Target, the GcrA cell cycle regulator from Aureimonas (possibly one domain of it): MDRRFSPTWTEEEKTKLRDMLRVGRTVRDAAEALGRPVTGVQTMASRLGVASWDSILAPTRERMRDLAAEGWASSRIARRLQVPVEAVDFYTGRIPS

Starting minibinder, 71 residues: SEEERREMRREIYRLALIQARRMEKRVKDPELKRELREFAERVKEAMKNGDITPDVREEYFELYEKVKEEQ

The two are predicted to dock like this:
């Protein structure tokens, strides 16, 4: 293996990334913990369908609420905005039904 | 920025408290009701002490999933 970036992500790394982002750590913090470049972590987070809750800024939260008011299901909002469905429920005042 | 992150974490705690109380009212299982009530008390105490950490979301997720399974 040369001195470039590590090869493919292991399932253990993917699980660790998902867990870190779900508890509110930043992509930068996760990259440092995993020993991977920030851009690689951003790409993997997108593939896994997760984002750090800390990165869900006020405009995105406003969009969640607007789409919820238009009647969108939380799963649809989550896919459109690339955020966890739990975050959509949380910020729109929805509890599991 | 750090100030934006602190404000967001404070908002997360306030929302977790509100949502836990709403879930407590909805669920039927007395044990799950107690877990939600105890969680809400811990969040409230943490807010009073300024002890705002990211692990509240993990606890919230665990309870959220239990509520979802009951529904």
């Amino acid at each position: 293996m040369d001195r470039r970036f590590s090869p493919t992500w292991t399932e253990e790394e993917k699980t660790k990334l998902r867990d870190m982002l779900r508890v509110g750590r930043t992509v930068r913090d996760a990259a440092e913990a995993l020993g991977r470049p920030v851009t690689g972590v951003q790409t993997m987070a997108s593939r896994l369908g997760v984002a750090s809750w800390d990165s869900i800024l006020a405009p995105t939260r406003e969009r969640m609420r607007d789409l919820a008011a238009e009647g969108w299901a939380s799963s649809r909002i989550a896919r459109r905005l690339q955020v966890p469905v739990e975050a959509v429920d949380f910020y729109t005042g929805r509890i599991p039904s | 920025s750090e100030e934006e992150r602190r404000e967001m974490r404070r908002e997360i705690y306030r929302l977790a408290l509100i949502q836990a109380r709403r879930m407590e009212k909805r669920v039927k299982d007395p044990e799950l009701k107690r877990e939600l009530r105890e969680f809400a008390e811990r969040v409230k105490e943490a807010m009073k002490n300024g002890d705002i950490t990211p692990d509240v979301r993990e606890e919230y997720f665990e309870l959220y999933e239990k509520v979802k399974e009951e529904q």

The target site combines aromatic W53, F90 and Y91, acidic D54, E86 and D89, a loop from G93 to S97, and a stretch around G24. The binder faces it with its first and third helices. Nothing here is measured: the structures are predicted, and each effect is judged from the computed interface. Every variant is compared with the reference, the best design so far, which begins as the starting sequence.

Variant 1 swaps Y to F at position 64 and K to D at 68. Binder Y64 lies against target E86, D89 and P96 and hydrogen-bonds to D89, while K68 rests on P96. Computed binding falls sharply, with no reliable placement of the binder. Losing the hydroxyl and adding an acid near an acidic patch could both hurt.

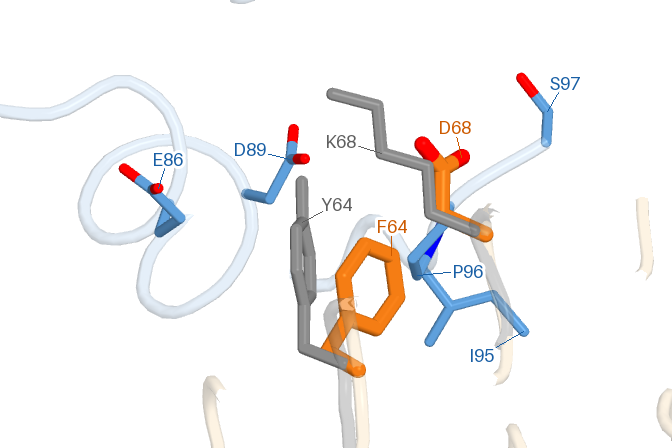
Y to F at 64 and K to D at 68, overlaid on the reference near target E86, D89 and P96, with old side chains gray, new ones orange and target residues blue. Each close-up shows one of several predicted models, with close polar atoms joined by dashes; only those that persist from model to model count as bonds in the text.

Variant 2 changes R to Q at position 22, which hydrogen-bonds to the target's G93 backbone and touches I95, and Y to L at 64, the partner of target D89. It is predicted to bind worse, and its pose is uncertain. Leucine offers neither ring nor hydroxyl, though the shorter glutamine may share the blame.

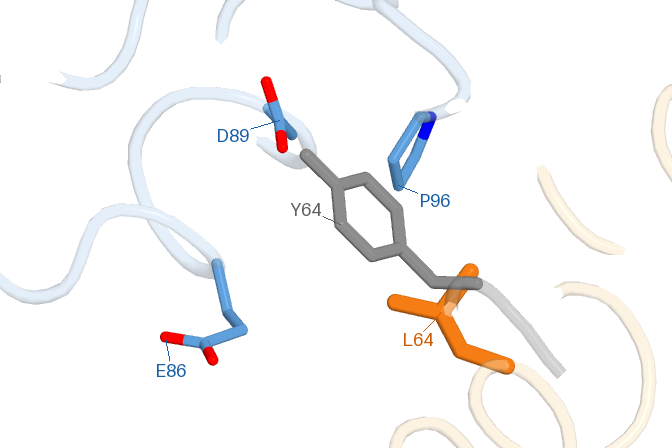
Y to L at 64, with target E86, D89 and P96.

Variant 3 takes Y to A at position 60, which contacts target F90, and V to L at 67, which contacts target P96. Computed binding drops steeply, leaving no dependable pose. Alanine probably strips cover from F90, and leucine may crowd P96.

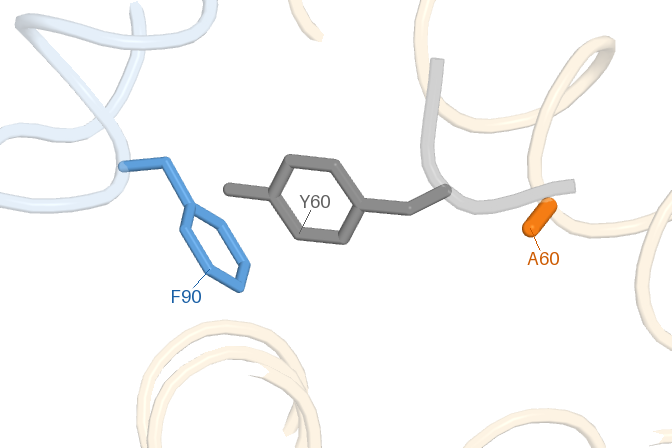
Y to A at 60, overlaid on the reference beside target F90.

Variant 4 pairs Q to E at position 19 with Y to L at 60. Binder Q19 touches target G93 and hydrogen-bonds to the R94 backbone, while Y60 meets F90. Predicted binding goes down, and the placement is unclear. Glutamate cannot donate a hydrogen bond as an amide can, and leucine may fit F90 less well than a ring.

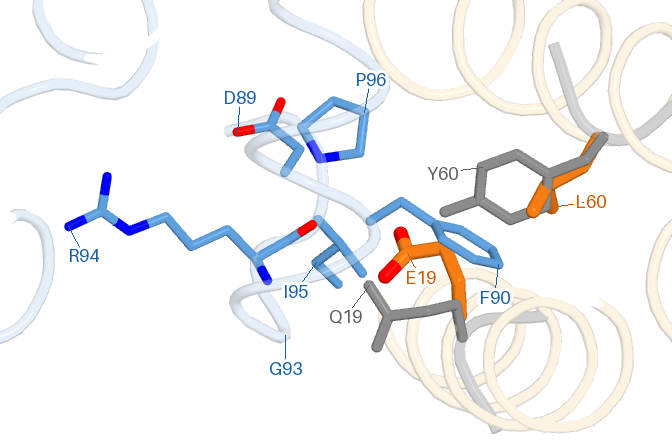
Q to E at 19 and Y to L at 60, overlaid on the reference near target F90, G93 and R94.

Variant 5 swaps R to K at position 26, against target I95, and F to Y at 61, against target W53 and E86. Computed binding holds about level, so the reference stays. Binder K26 still meets I95, and Y61 keeps E86 but leaves W53. Both swaps preserve much of the original chemistry.

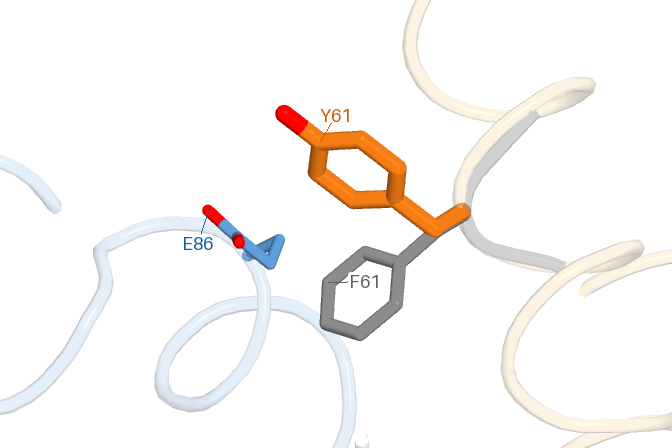
F to Y at 61 beside target E86, with the old binder overlaid on the new pose.

Variant 6 changes M to D at position 23 and R to F at 26, both of which lean on target I95. It is predicted to bind much worse, with no trustworthy pose. A charged aspartate is probably a poor neighbor for isoleucine, though the rigid ring could also interfere.

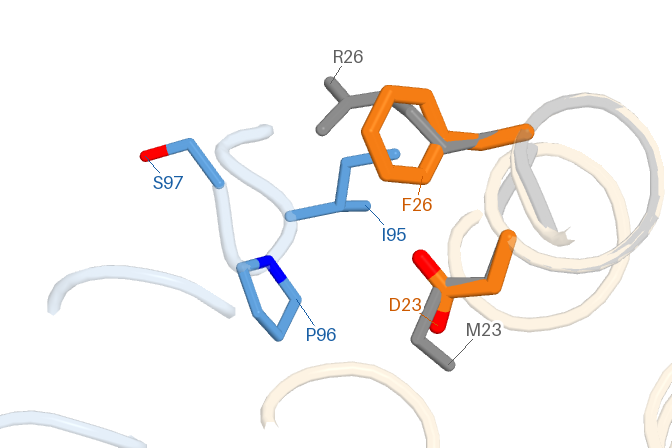
M to D at 23 and R to F at 26, overlaid on the reference near target I95 and P96.

Variant 7 combines A to L at position 16, E to D at 65 and K to W at 68. The old residues sit by target F90, E86 and P96, respectively. Computed binding goes far down, and the pose is unresolved. The larger side chains may not fit, and aspartate keeps a negative charge near E86.

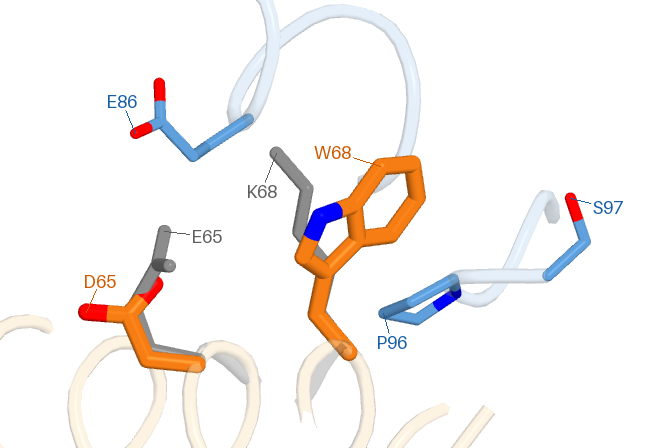
K to W at 68 and E to D at 65, overlaid on the reference near target E86 and P96.

Variant 8 makes F to Y at position 61, which touches target W53 and E86, and E to Q at 65, whose charge lies near that same E86. Computed binding goes up, and this becomes the reference. Binder Y61 contacts E86, Q65 hydrogen-bonds to it, and M23 gains target P96. Since the tyrosine changed little in variant 5, replacing repulsion with a neutral amide is the likelier cause.

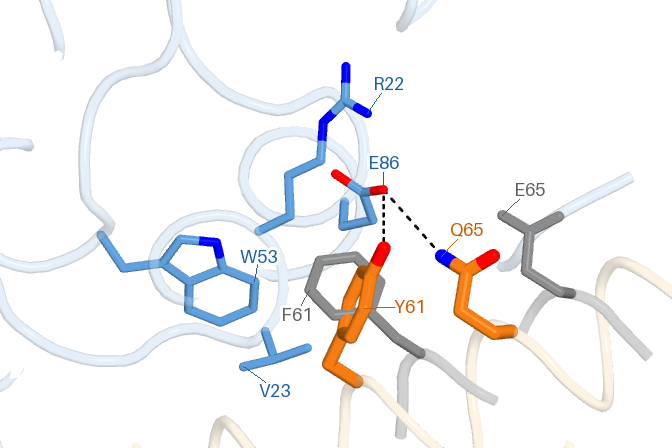
F to Y at 61 and E to Q at 65, with target W53 and E86.

Variant 9 swaps R to T at position 14, R to L at 57 and Y to R at 64. Binder R14 has no steady contact, R57 rests on target W53, and Y64 bonds to target D89. Predicted binding is far weaker, with no clear pose. An opposite charge may be no substitute for tyrosine's shape, although the swaps cannot be separated.

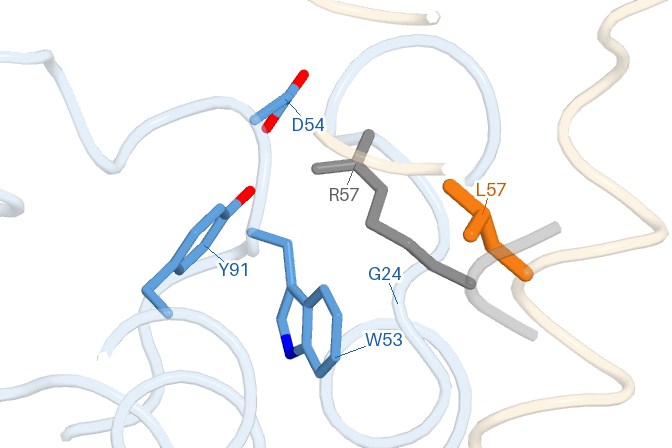
R to L at 57, overlaid on the reference near target W53 and D54.

Variant 10 introduces R to E at position 57, on target W53, and Y to E at 64, on target E86, D89 and P96. Computed binding plunges, and the binder cannot be placed with confidence. Both new acids would sit near target acids, suggesting repulsion.

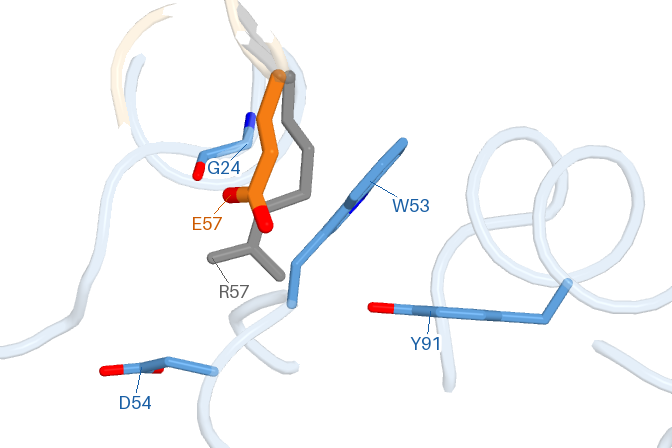
R to E at 57, overlaid on the reference near target W53 and D54.

Variant 11 changes R to K at position 22, which bonds to the target's G93 backbone, and K to E at 48, which has no steady contact. It is predicted to bind better and becomes the reference. Binder K22 keeps the bond and also touches I95, while E48 stays off the interface. Lysine may fit the loop more closely, but an indirect effect of E48 is possible.

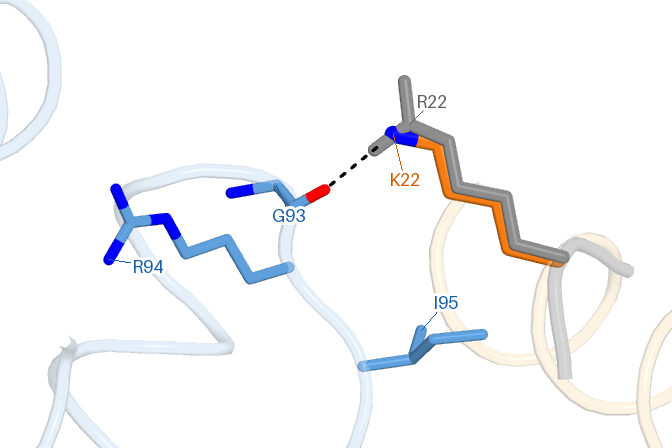
R to K at 22, with target G93, R94 and I95.

Variant 12 swaps Q to N at position 19, by target G93 and R94, and D to N at 55, near the like charge of target D54. Computed binding hardly moves, and neither swap is kept. Binder N19 bonds to the F90 backbone instead, N55 grazes target V23, and M8 picks up D54. One backbone bond seems to stand in for another.

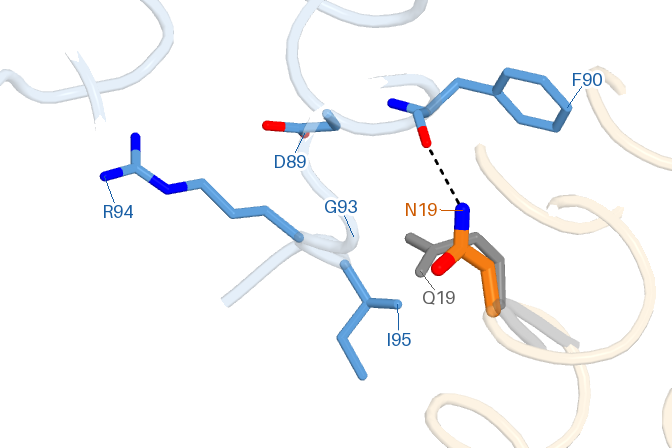
Q to N at 19 near target F90 and R94, with the old binder overlaid on the new pose.

Variant 13 makes Q to Y at position 19, E to Q at 58 and Q to H at 65. Binder Q19 bonds to target R94, while E58 and Q65 only brush target V23 and E86. Computed binding goes down. Y19 keeps the backbone bond and spreads across D89, F90 and G93, H65 bonds to E86, and Q58 has no steady partner. Binder R26 and Q71 lose contacts with target P96 and S97, so the added bulk may displace the loop.

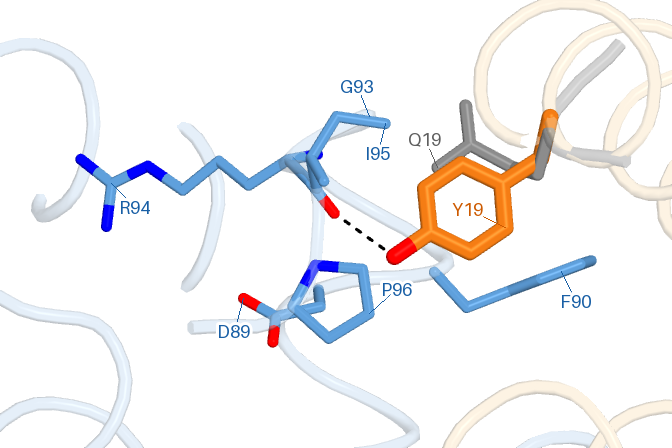
Q to Y at 19 near target F90, G93 and R94, with the old binder overlaid on the new pose.

Variant 14 changes R to A at position 57, Y to I at 60 and Y to A at 61. Together the old residues cover target W53, F90, E86 and R22 through G24, with R57 salt-bridged to D54. The variant is predicted to bind far worse and has no reliable pose, probably because so much packing surface disappears at once.

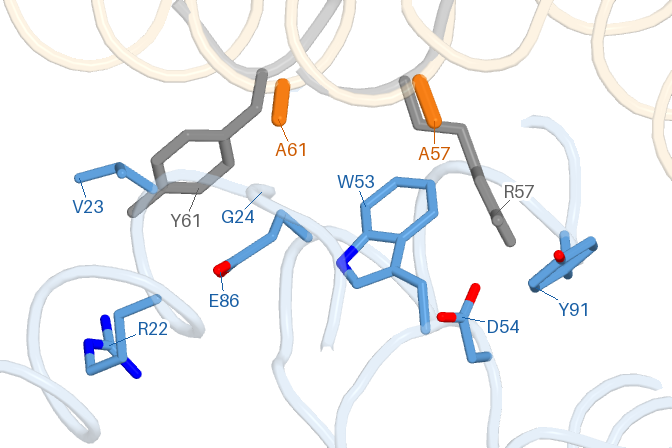
Y to A at 61 and R to A at 57, overlaid on the reference near target V23, W53, D54 and E86.

Variant 15 swaps L to P at position 15, on target F90 and Y91, and E to D at 41, which has no steady contact. Predicted binding weakens. Binder P15 keeps F90 but loses Y91, and D41 stays off the interface. Proline has less reach and may distort the helix.

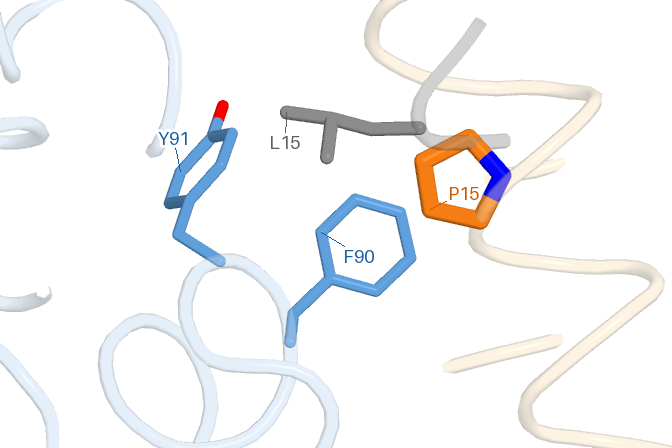
L to P at 15, with target F90 and Y91.

Variant 16 takes Y to F at position 61 and Q to E at 65, restoring the starting residues. Binder Y61 spans target R22, V23, G24 and E86, and Q65 just reaches E86. Computed binding declines. F61 retains only R22 and E86, and E65 has no steady contact. This supports the pair from variant 8 without separating its members.

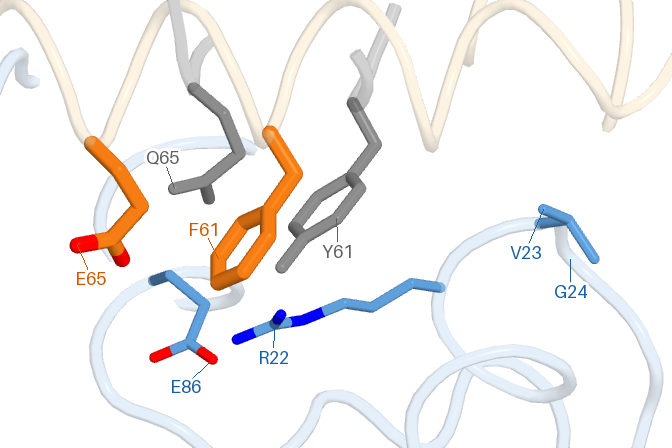
Y to F at 61 and Q to E at 65, with target R22, V23, G24 and E86.

Variant 17 combines T to E at position 53, D to N at 55 and R to V at 57. Binder T53 has no steady contact, D55 lies near target D54, and R57 meets target W53 and salt-bridges to D54. Computed binding rises, giving a new reference. V57 nestles against target G24 and W53, E53 and N55 lack steady partners, and binder M8 and I12 gain D54. The salt bridge is evidently dispensable here. Compact valine may allow a closer approach, and the earlier losses involving position 57 all removed an interface tyrosine too.

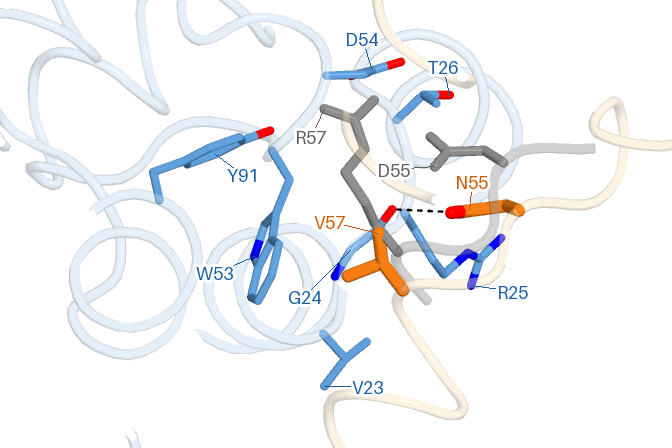
R to V at 57 and D to N at 55, with target G24, W53 and D54.

Variant 18 swaps Y to F at position 61, on target V23 and E86, and Y to W at 64, on target E86, D89 and P96. It is predicted to bind much worse. Binder W64 keeps those contacts, including the D89 bond, and adds target V85. F61 loses V23, Q65 loses its bond to E86, and I12 leaves D54. These changes do not readily explain so large a drop.

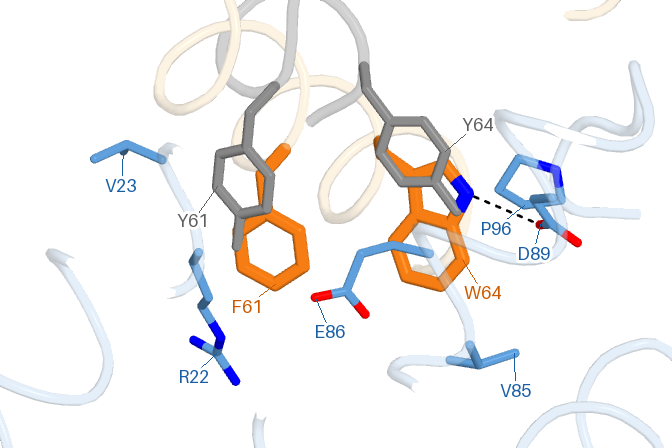
Y to W at 64 and Y to F at 61, with target V23, V85, E86, D89 and P96.

Variant 19 pairs Q to N at position 19, which bonds to the target's R94 backbone, with E to P at 58, which skims target V23. Computed binding goes up, and both swaps are kept. Binder N19 bonds to the F90 backbone, and P58 settles against target G24 and R25. Asparagine brought no net gain in variant 12, so proline is the likelier contributor. Near the start of a helix, it is generally easier to accommodate than in the middle.

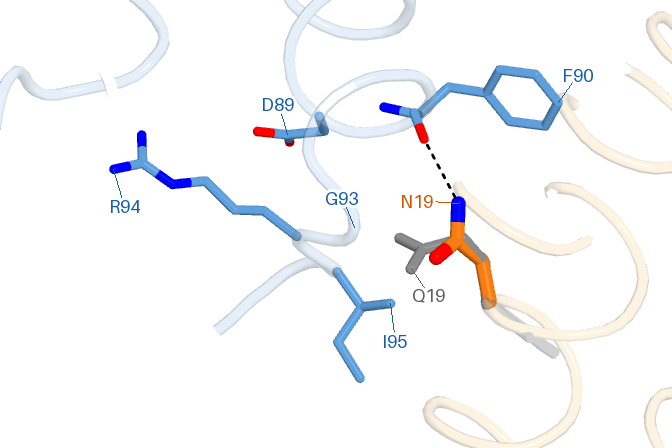
Q to N at 19, with target F90, G93 and R94.

Variant 19 is the best design overall, with a confidently modelled interface and far better predicted binding than the start. It carries the swaps of variants 8, 11, 17 and 19.

Final sequence: SEEERREMRREIYRLALINARKMEKRVKDPELKRELREFAERVKEAMENGDIEPNVVPEYYELYQKVKEEQ

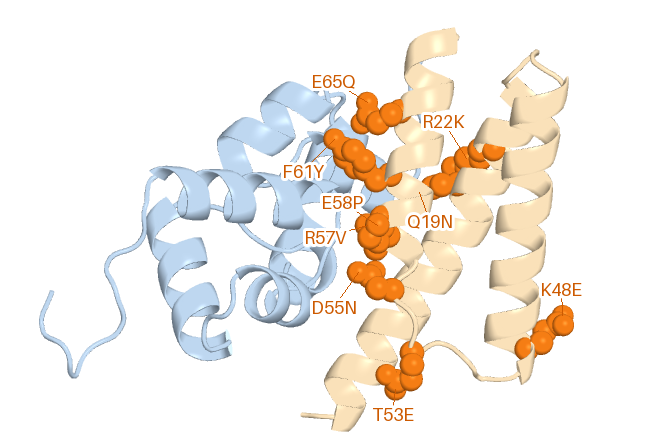
The final complex, with the target pale blue, the binder pale orange and side chains that differ from the start as orange spheres.

The predictions favor a binder that covers the target's aromatic patch with I12, L15, A16 and Y60, and follows its I95 and P96 with nonpolar surface from M23, R26, V67 and K68. An amide at binder position 19 and a lysine at 22 supply hydrogen bonds to the target backbone. Compact V57 and P58 suit the area around target G24. Facing target E86 and D89, the preference is for tyrosines at binder positions 61 and 64 and a neutral glutamine at 65.

The predictions argue against acids facing the target's acidic patch or I95, proline at binder position 15, and extra bulk at 16, 19 or 68. Every variant that replaces binder Y60 or Y64 is predicted to bind worse. Because swaps always come in groups, these preferences are inferences rather than isolated effects.